Engineer: How does an antibody grip a surface crowded with both acidic and basic side chains, with only scattered hydrophobic patches? That is the problem at this site on holo-[acyl-carrier-protein] synthase from Mycoplasmatota.

The target sequence is: MDSIGVDIVEFSRIKEMMNDKFIKRILSVKELELFNSFKSEKRKVEYLAGRFAAKEAYTKVYKKFNEKLNFTDVEVLKDEFGAPYIISKYHPEDEILVSISHSENYAVAMCIKK

The starting Fv is: VH: QVQLQESGPGLVKPSETLSVTCTVSGGSITSRRYSWGWIRQPPGKGLEWIGSILNSGILGYNPSLKSRVTISVDTSKNQFSLKLSSVTAADTAVYYCARYLTRYYDDSSPPIFIRGDHWGQGTLVTVSS VL: DIQMTQSPSTLSASVGDSVTITCRASQSIYDYLAWYQQKPGKAPKLLIYKADWLQSGVPSRFSGSGSGTEFTLTISSLQPDDFATYYCQQTDKAPLTFGQGTKLEIK

Structure prediction before any mutation:
Amino acid sequence: MDSIGVDIVEFSRIKEMMNDKFIKRILSVKELELFNSFKSEKRKVEYLAGRFAAKEAYTKVYKKFNEKLNFTDVEVLKDEFGAPYIISKYHPEDEILVSISHSENYAVAMCIKK
Amino acid sequence: QVQLQESGPGLVKPSETLSVTCTVSGGSITSRRYSWGWIRQPPGKGLEWIGSILNSGILGYNPSLKSRVTISVDTSKNQFSLKLSSVTAADTAVYYCARYLTRYYDDSSPPIFIRGDHWGQGTLVTVSS
Amino acid sequence: DIQMTQSPSTLSASVGDSVTITCRASQSIYDYLAWYQQKPGKAPKLLIYKADWLQSGVPSRFSGSGSGTEFTLTISSLQPDDFATYYCQQTDKAPLTFGQGTKLEIK
């Protein structure tokens, strides 16, 4: 285990920043489709906050990147049994484990490079 | 390093069953994150996906071949195999096995095959009397 | 099934040229599009996946673009090793269909 990254994102900050431009800067095309499928504002905020926290945590696993990082090129997907993983344009050979948790007011995410 | 190697009969008679096997080394066939597929290429022609399997079972077969295709896994030998029944000359092809990084958006979504990153060298199977 | 239409079928170019190959899907595949290079007698080699993500070990003169139904592979500053056949494959959902191929020949 080489590195750990952690990030906390308050739902109130997500609500303030939420607009089409911000959302499209964070979510990939497929993530955006899932986001748009949620009917409740609460679920949308939780999803976006969790993904934002996960992608921020992902950037903290590495000391630097060789190119400008776009969060749309970092996806949180699942394996066959629902375990979440990062798939990323950056360092594509690395396996990054991710865990995301929510409270009433914020999301936290942790990434571990195996 | 993951490596895939096909082995097959070389020659199969019409109406019989074509059988090819892919041996995986440097990684486990029972991975929850990688699926294992068969692709074929008739001589001088393009590539045709046949089907794929993951730890939980078959992810799909090409509809044009579905009635004749079976893909199976032997975990003790770290192998997966293709059987194609009732073959004709049109089934003459190089048969490739490949590994696909496979993921899901949510619990109910179909699988997404992110990349086909490792391929065997291929084995030619000729269907002829 | 998602049909993948690749063009041109044959392309002639010289070392040092830049070339573009296109691939069109019959319905949206988002960005789940891969590009492969294949030389005679060899297995396909992955170059690009997720439309524009470069596979490890592939030179940066290979690049991809597109989303939805229209995709391109660009090879800048062609090298002798680049003369091969190129295939696109949609990887969004089974059956994982390929384009018909583009043969890149030395002029």

Analyst: All structures and binding effects here are computed, and none is measured. H: and L: mark the antibody's heavy and light chains, each numbered sequentially, and unprefixed residues belong to the target.

Engineer: What does H:N55P/L:W53Q do?

Analyst: H:N55 in CDR-H2 grazes E80 and F81. L:W53 in CDR-L2 hydrogen-bonds to D73 and rests against I87, S88 and K89. The candidate ranks far worse, with no reliable binding pose. Losing the broad indole could be responsible, but so could proline's constraint on the loop.

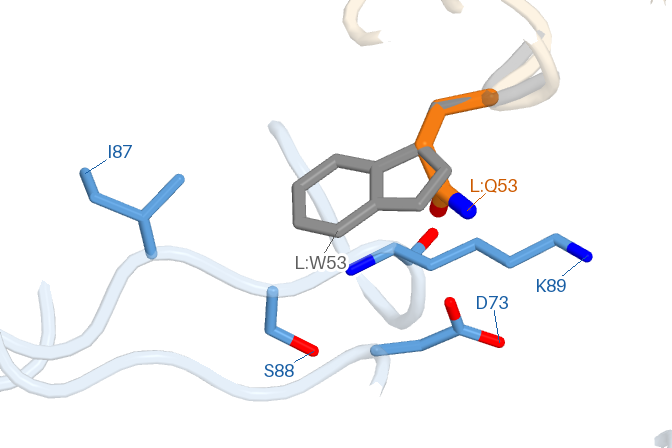
L:W53Q is overlaid on the parent pose near D73, I87, S88 and K89, with the old side chain gray, the new one orange and the target blue. The close-ups each come from a single predicted structure, whose polar contacts are dashed; the text goes by what most predictions agree on, which may be fewer bonds.

Engineer: And H:R32S/H:Y105D?

Analyst: H:R32 in CDR-H1 forms a salt bridge with D79, touches F81 and bonds backbone to backbone with E80. H:Y105 in CDR-H3 contacts K30 and L77 and hydrogen-bonds to E75. The pair is a poorer predicted binder. Aspartate pairs with K30, but serine holds nothing steadily, so the new salt bridge apparently cannot cover the losses.

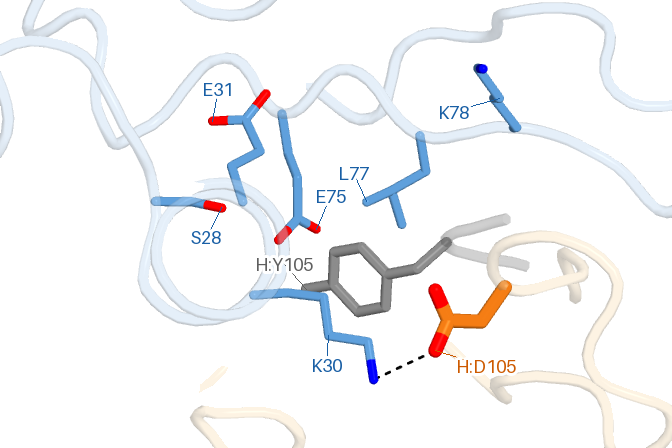
H:Y105D is shown with K30, E75 and L77.

Engineer: What about L:Y30R/L:Y49K?

Analyst: L:Y30 in CDR-L1 lies against helix residues V29, K30 and E33, hydrogen-bonding to E33. Framework residue L:Y49 brushes S88 and P92. The result is a large predicted loss, and no dependable pose emerges. Trading rings for flexible cations may remove support, though the contacts cannot apportion blame.

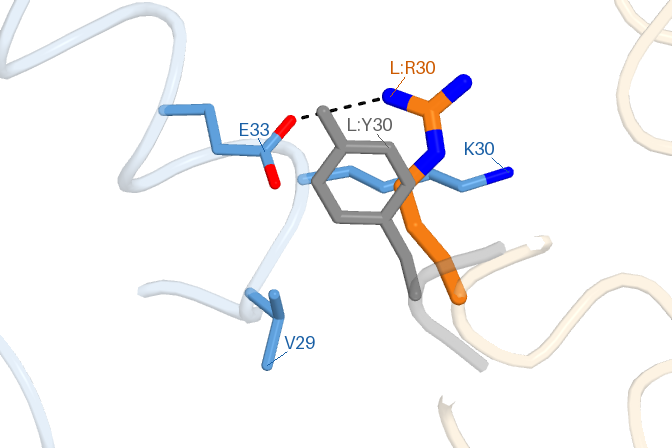
L:Y30R is shown with V29, K30 and E33.

Engineer: How does H:Y105T/L:Y30D fare?

Analyst: It replaces both of those tyrosines flanking K30, and it ranks worse. The pose shifts, threonine finds no stable partner, and L:Y32 loses its bond to E75. Aspartate pairs with K30 but sits near E33, where repulsion may offset the attraction.

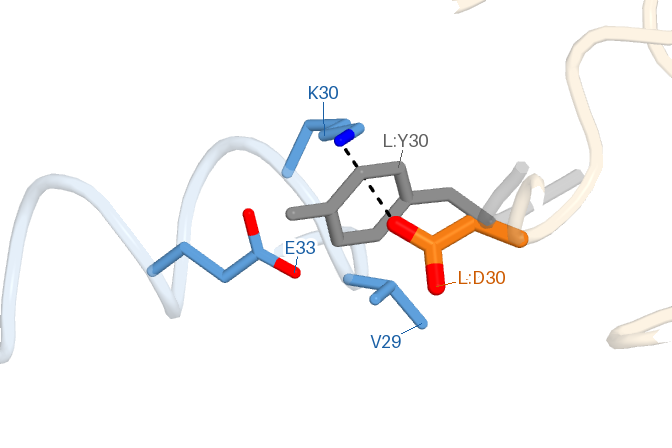
L:Y30D is shown beside V29, K30 and E33.

Engineer: And H:L54T/L:S56T?

Analyst: H:L54 in CDR-H2 leans on E80, while L:S56 in CDR-L2 touches and hydrogen-bonds to E93. This candidate is predicted to bind more tightly and becomes the parent sequence. H:T54 only skims E80, L:T56 keeps the E93 bond, and H:R33 settles against E95. These small changes do not clearly explain the gain.

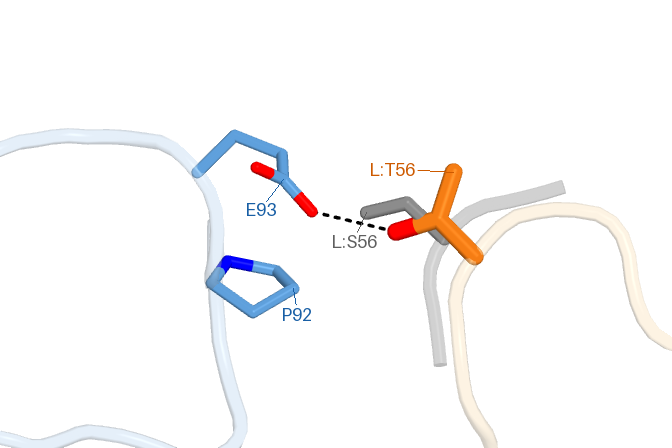
L:S56T is shown with P92 and E93.

Engineer: What happens with H:R33T?

Analyst: H:R33 in CDR-H1 makes a salt bridge with E95. The ranking is essentially unchanged, so the parent sequence stays. Threonine hydrogen-bonds to E95 instead, suggesting that the charge is dispensable.

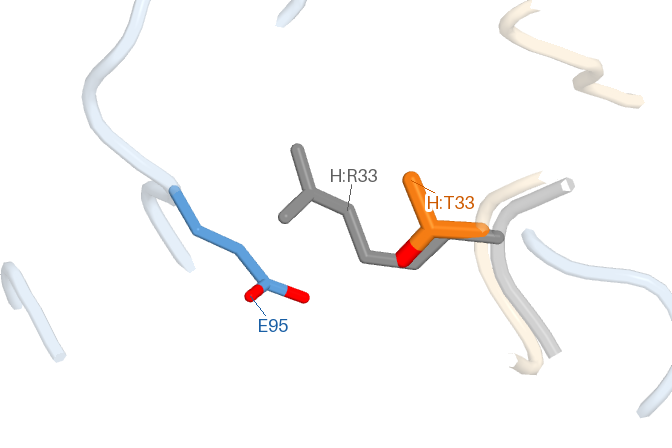
H:R33T is shown with E95.

Engineer: And H:R103K?

Analyst: H:R103 in CDR-H3 lies on the strand residues L77 and I87. Lysine is predicted to bind far more weakly. It still touches both and adds Y85, so the contacts do not account for the drop. Its more concentrated charge may sit badly on this hydrophobic patch.

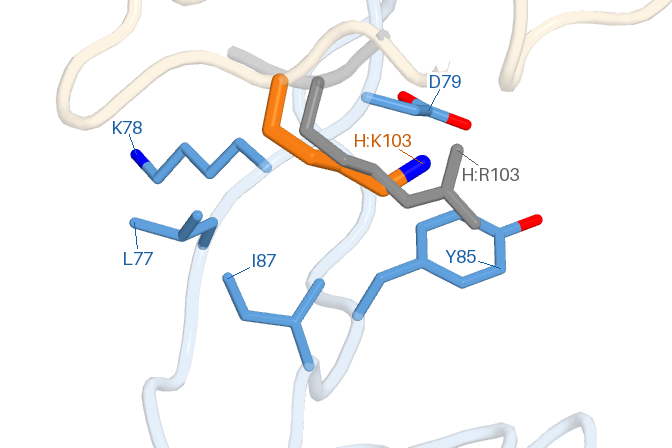
H:R103K is shown with L77, Y85 and I87.

Engineer: What does H:Y105A do?

Analyst: It removes the ring that meets K30, L77 and E75. The candidate ranks better and is the new parent sequence. Alanine touches only K30, while H:D106 gains a salt bridge with K78 and L:D31 reaches V29. Less bulk may let neighbors settle. The earlier aspartate and threonine are also smaller, but they are polar and each comes with a second replacement.

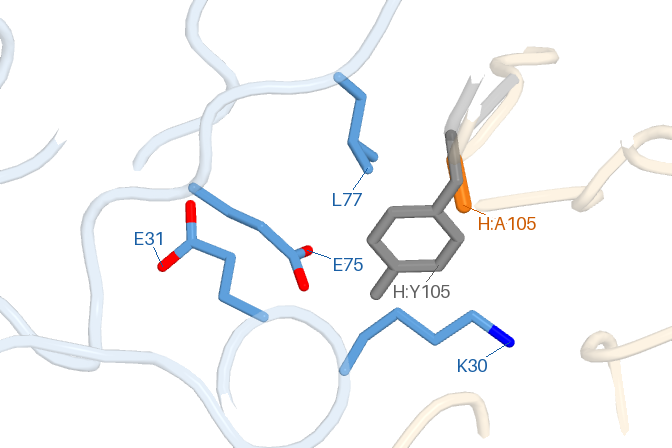
H:Y105A is shown with K30, E75 and L77.

Engineer: How about H:R103G/L:Y30H?

Analyst: H:R103 now rests on L77, and L:Y30 still meets V29, K30 and E33. Together the replacements give a predicted gain, and both carry forward. Histidine preserves the tyrosine's contacts, including the E33 hydrogen bond. Glycine bonds to Y85 through its backbone, plausibly because shedding the side chain lets the loop approach the strand.

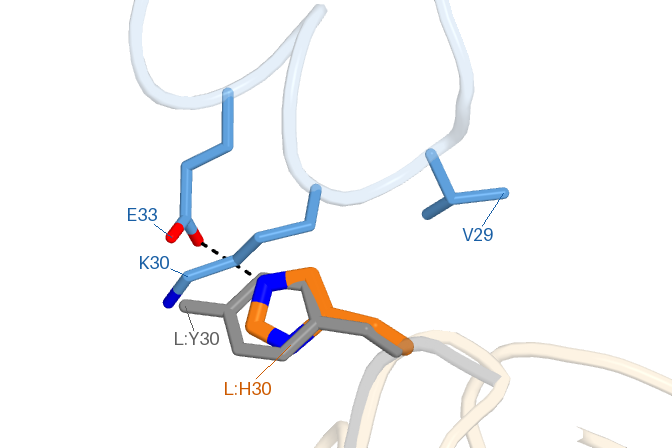
L:Y30H is shown with V29, K30 and E33.

Engineer: And H:T54W/H:G103T?

Analyst: H:T54 now touches and hydrogen-bonds to E80, and H:G103 has its backbone bond to Y85. The combination is predicted to weaken binding. Tryptophan touches E80 without bonding. H:T103 contacts L77, Y85 and I87 and bonds to the K78 backbone, but the backbone bonds from H:102 and H:103 to Y85 disappear, and H:Y104 loses packing on K78 and D79. A branched side chain may displace the loop, although tryptophan could contribute too.

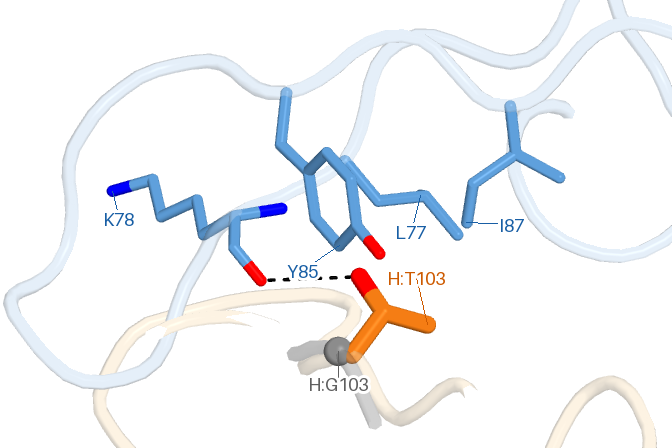
H:G103T is shown with L77, K78, Y85 and I87.

Engineer: What about L:H30R alone?

Analyst: L:H30 covers V29, K30 and E33 and bonds to E33. Arginine makes a poorer predicted binder, despite forming a salt bridge with E33 and still touching V29 and K30. A ring probably fits this helix better than a flexible cation next to K30.

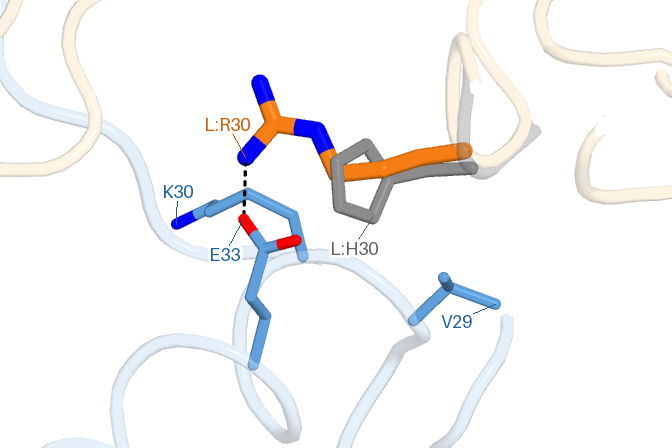
L:H30R is shown with V29, K30 and E33.

Engineer: And L:H30Y?

Analyst: Restoring tyrosine at that same helix contact leaves predicted binding about level, and histidine stays. Tyrosine covers the same residues without the E33 hydrogen bond. Either ring seems adequate, which points to H:R103G as the main source of the earlier paired gain.

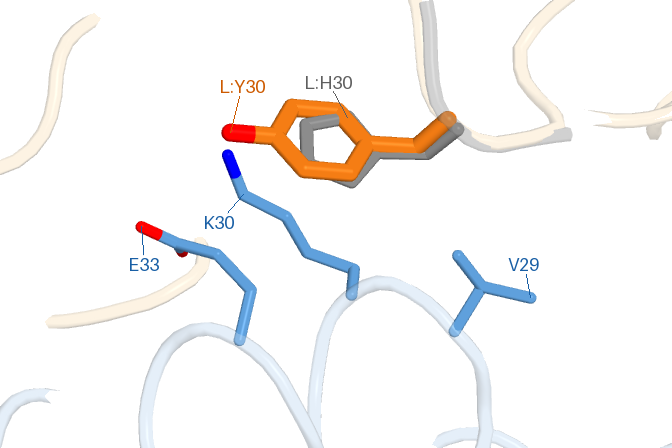
L:H30Y is shown with V29, K30 and E33.

Engineer: What does H:S56K do?

Analyst: H:S56 in CDR-H2 hydrogen-bonds to E80. The candidate ranks alongside the parent sequence, which is retained. Lysine bonds to the E80 backbone and touches E80 and F81, perhaps just exchanging one modest interaction for another.

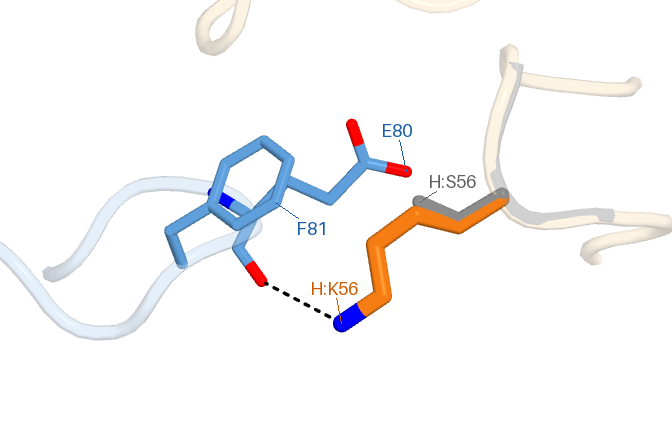
H:S56K is shown with E80 and F81.

Engineer: And H:R33I/H:D107Y?

Analyst: H:R33 now contacts Y85 and E95 and bonds to the I96 backbone. H:D107 in CDR-H3 forms a salt bridge with K78. There is no clear predicted change, so neither replacement is kept. Isoleucine retains Y85, tyrosine hardly reaches K78, and the salt bridges from H:D106 to K78 and L:D52 to K89 vanish. Such pairs may add little because water competes for them.

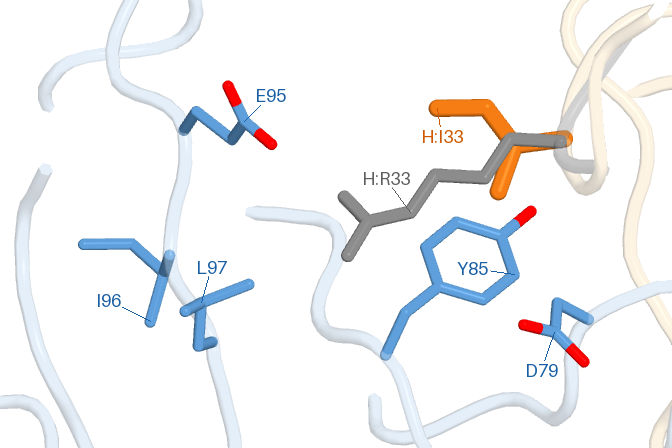
H:R33I is shown with Y85, E95 and I96.

Engineer: How does H:T54S/L:D52S fare?

Analyst: H:T54 bonds to E80, while L:D52 in CDR-L2 pairs with K89 but lies near D73. The ranking holds about steady, and so does the parent sequence. H:S54 keeps the E80 bond and H:N55 adds another. L:S52 makes no lasting contact, so losing attraction and repulsion together may cancel out.

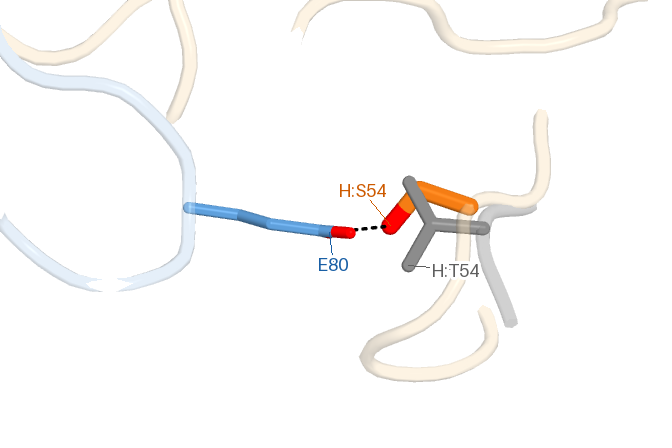
H:T54S is shown with E80.

Engineer: And H:T54L/L:H30Y?

Analyst: These restore the starting residues where threonine bonds to E80 and histidine to E33. Predicted binding is much the same, and the parent sequence stands. Both positions keep their packing but lose their hydrogen bonds, so those bonds appear optional.

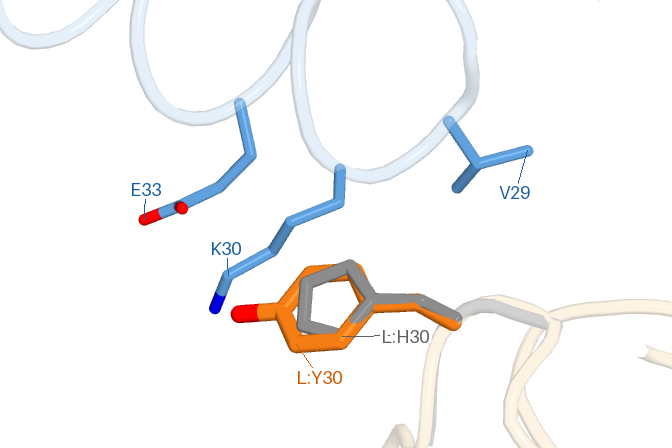
L:H30Y, from the paired replacement, is shown with V29, K30 and E33.

Engineer: Which design is best overall?

Analyst: The one carrying H:L54T/H:R103G/H:Y105A/L:Y30H/L:S56T. It ranks far better than the start, and its interface is confidently predicted.

Its sequence is: VH: QVQLQESGPGLVKPSETLSVTCTVSGGSITSRRYSWGWIRQPPGKGLEWIGSITNSGILGYNPSLKSRVTISVDTSKNQFSLKLSSVTAADTAVYYCARYLTGYADDSSPPIFIRGDHWGQGTLVTVSS VL: DIQMTQSPSTLSASVGDSVTITCRASQSIHDYLAWYQQKPGKAPKLLIYKADWLQTGVPSRFSGSGSGTEFTLTISSLQPDDFATYYCQQTDKAPLTFGQGTKLEIK

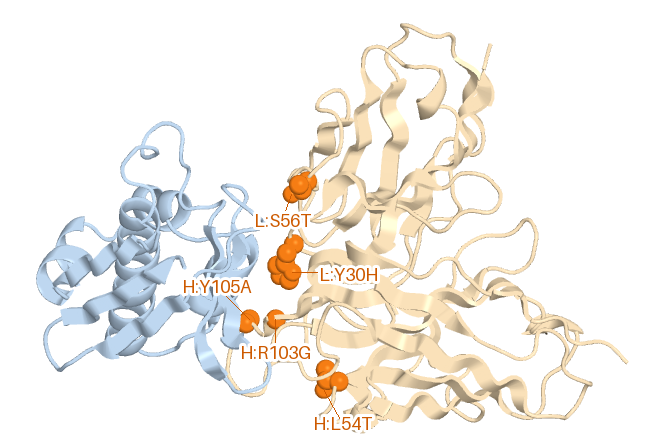
The final complex shows the target in pale blue, the binder in pale orange and the changed side chains as orange spheres.

Engineer: So what does this target want from a binder?

Analyst: The predictions favor a CDR-H3 that lies close to the target's strands, with glycine at H:103, alanine at H:105 and backbone bonds from H:T102 and H:G103 to Y85 and from H:Y104 to K78. H:I114 supplies hydrophobic cover for L77 and I87. At L:30, they favor a histidine or tyrosine ring against V29, K30 and E33.

H:R32 at D79 and L:W53 across D73, I87, S88 and K89 look worth preserving, though each is replaced only in a pair. H:33, H:54, H:56, H:107 and L:52 tolerate some variation. The predictions argue against lysine at H:103, arginine at L:30 and, less certainly, aspartate at L:30 or threonine at H:103. On this mixed-charge surface, they favor close fit over adding salt bridges.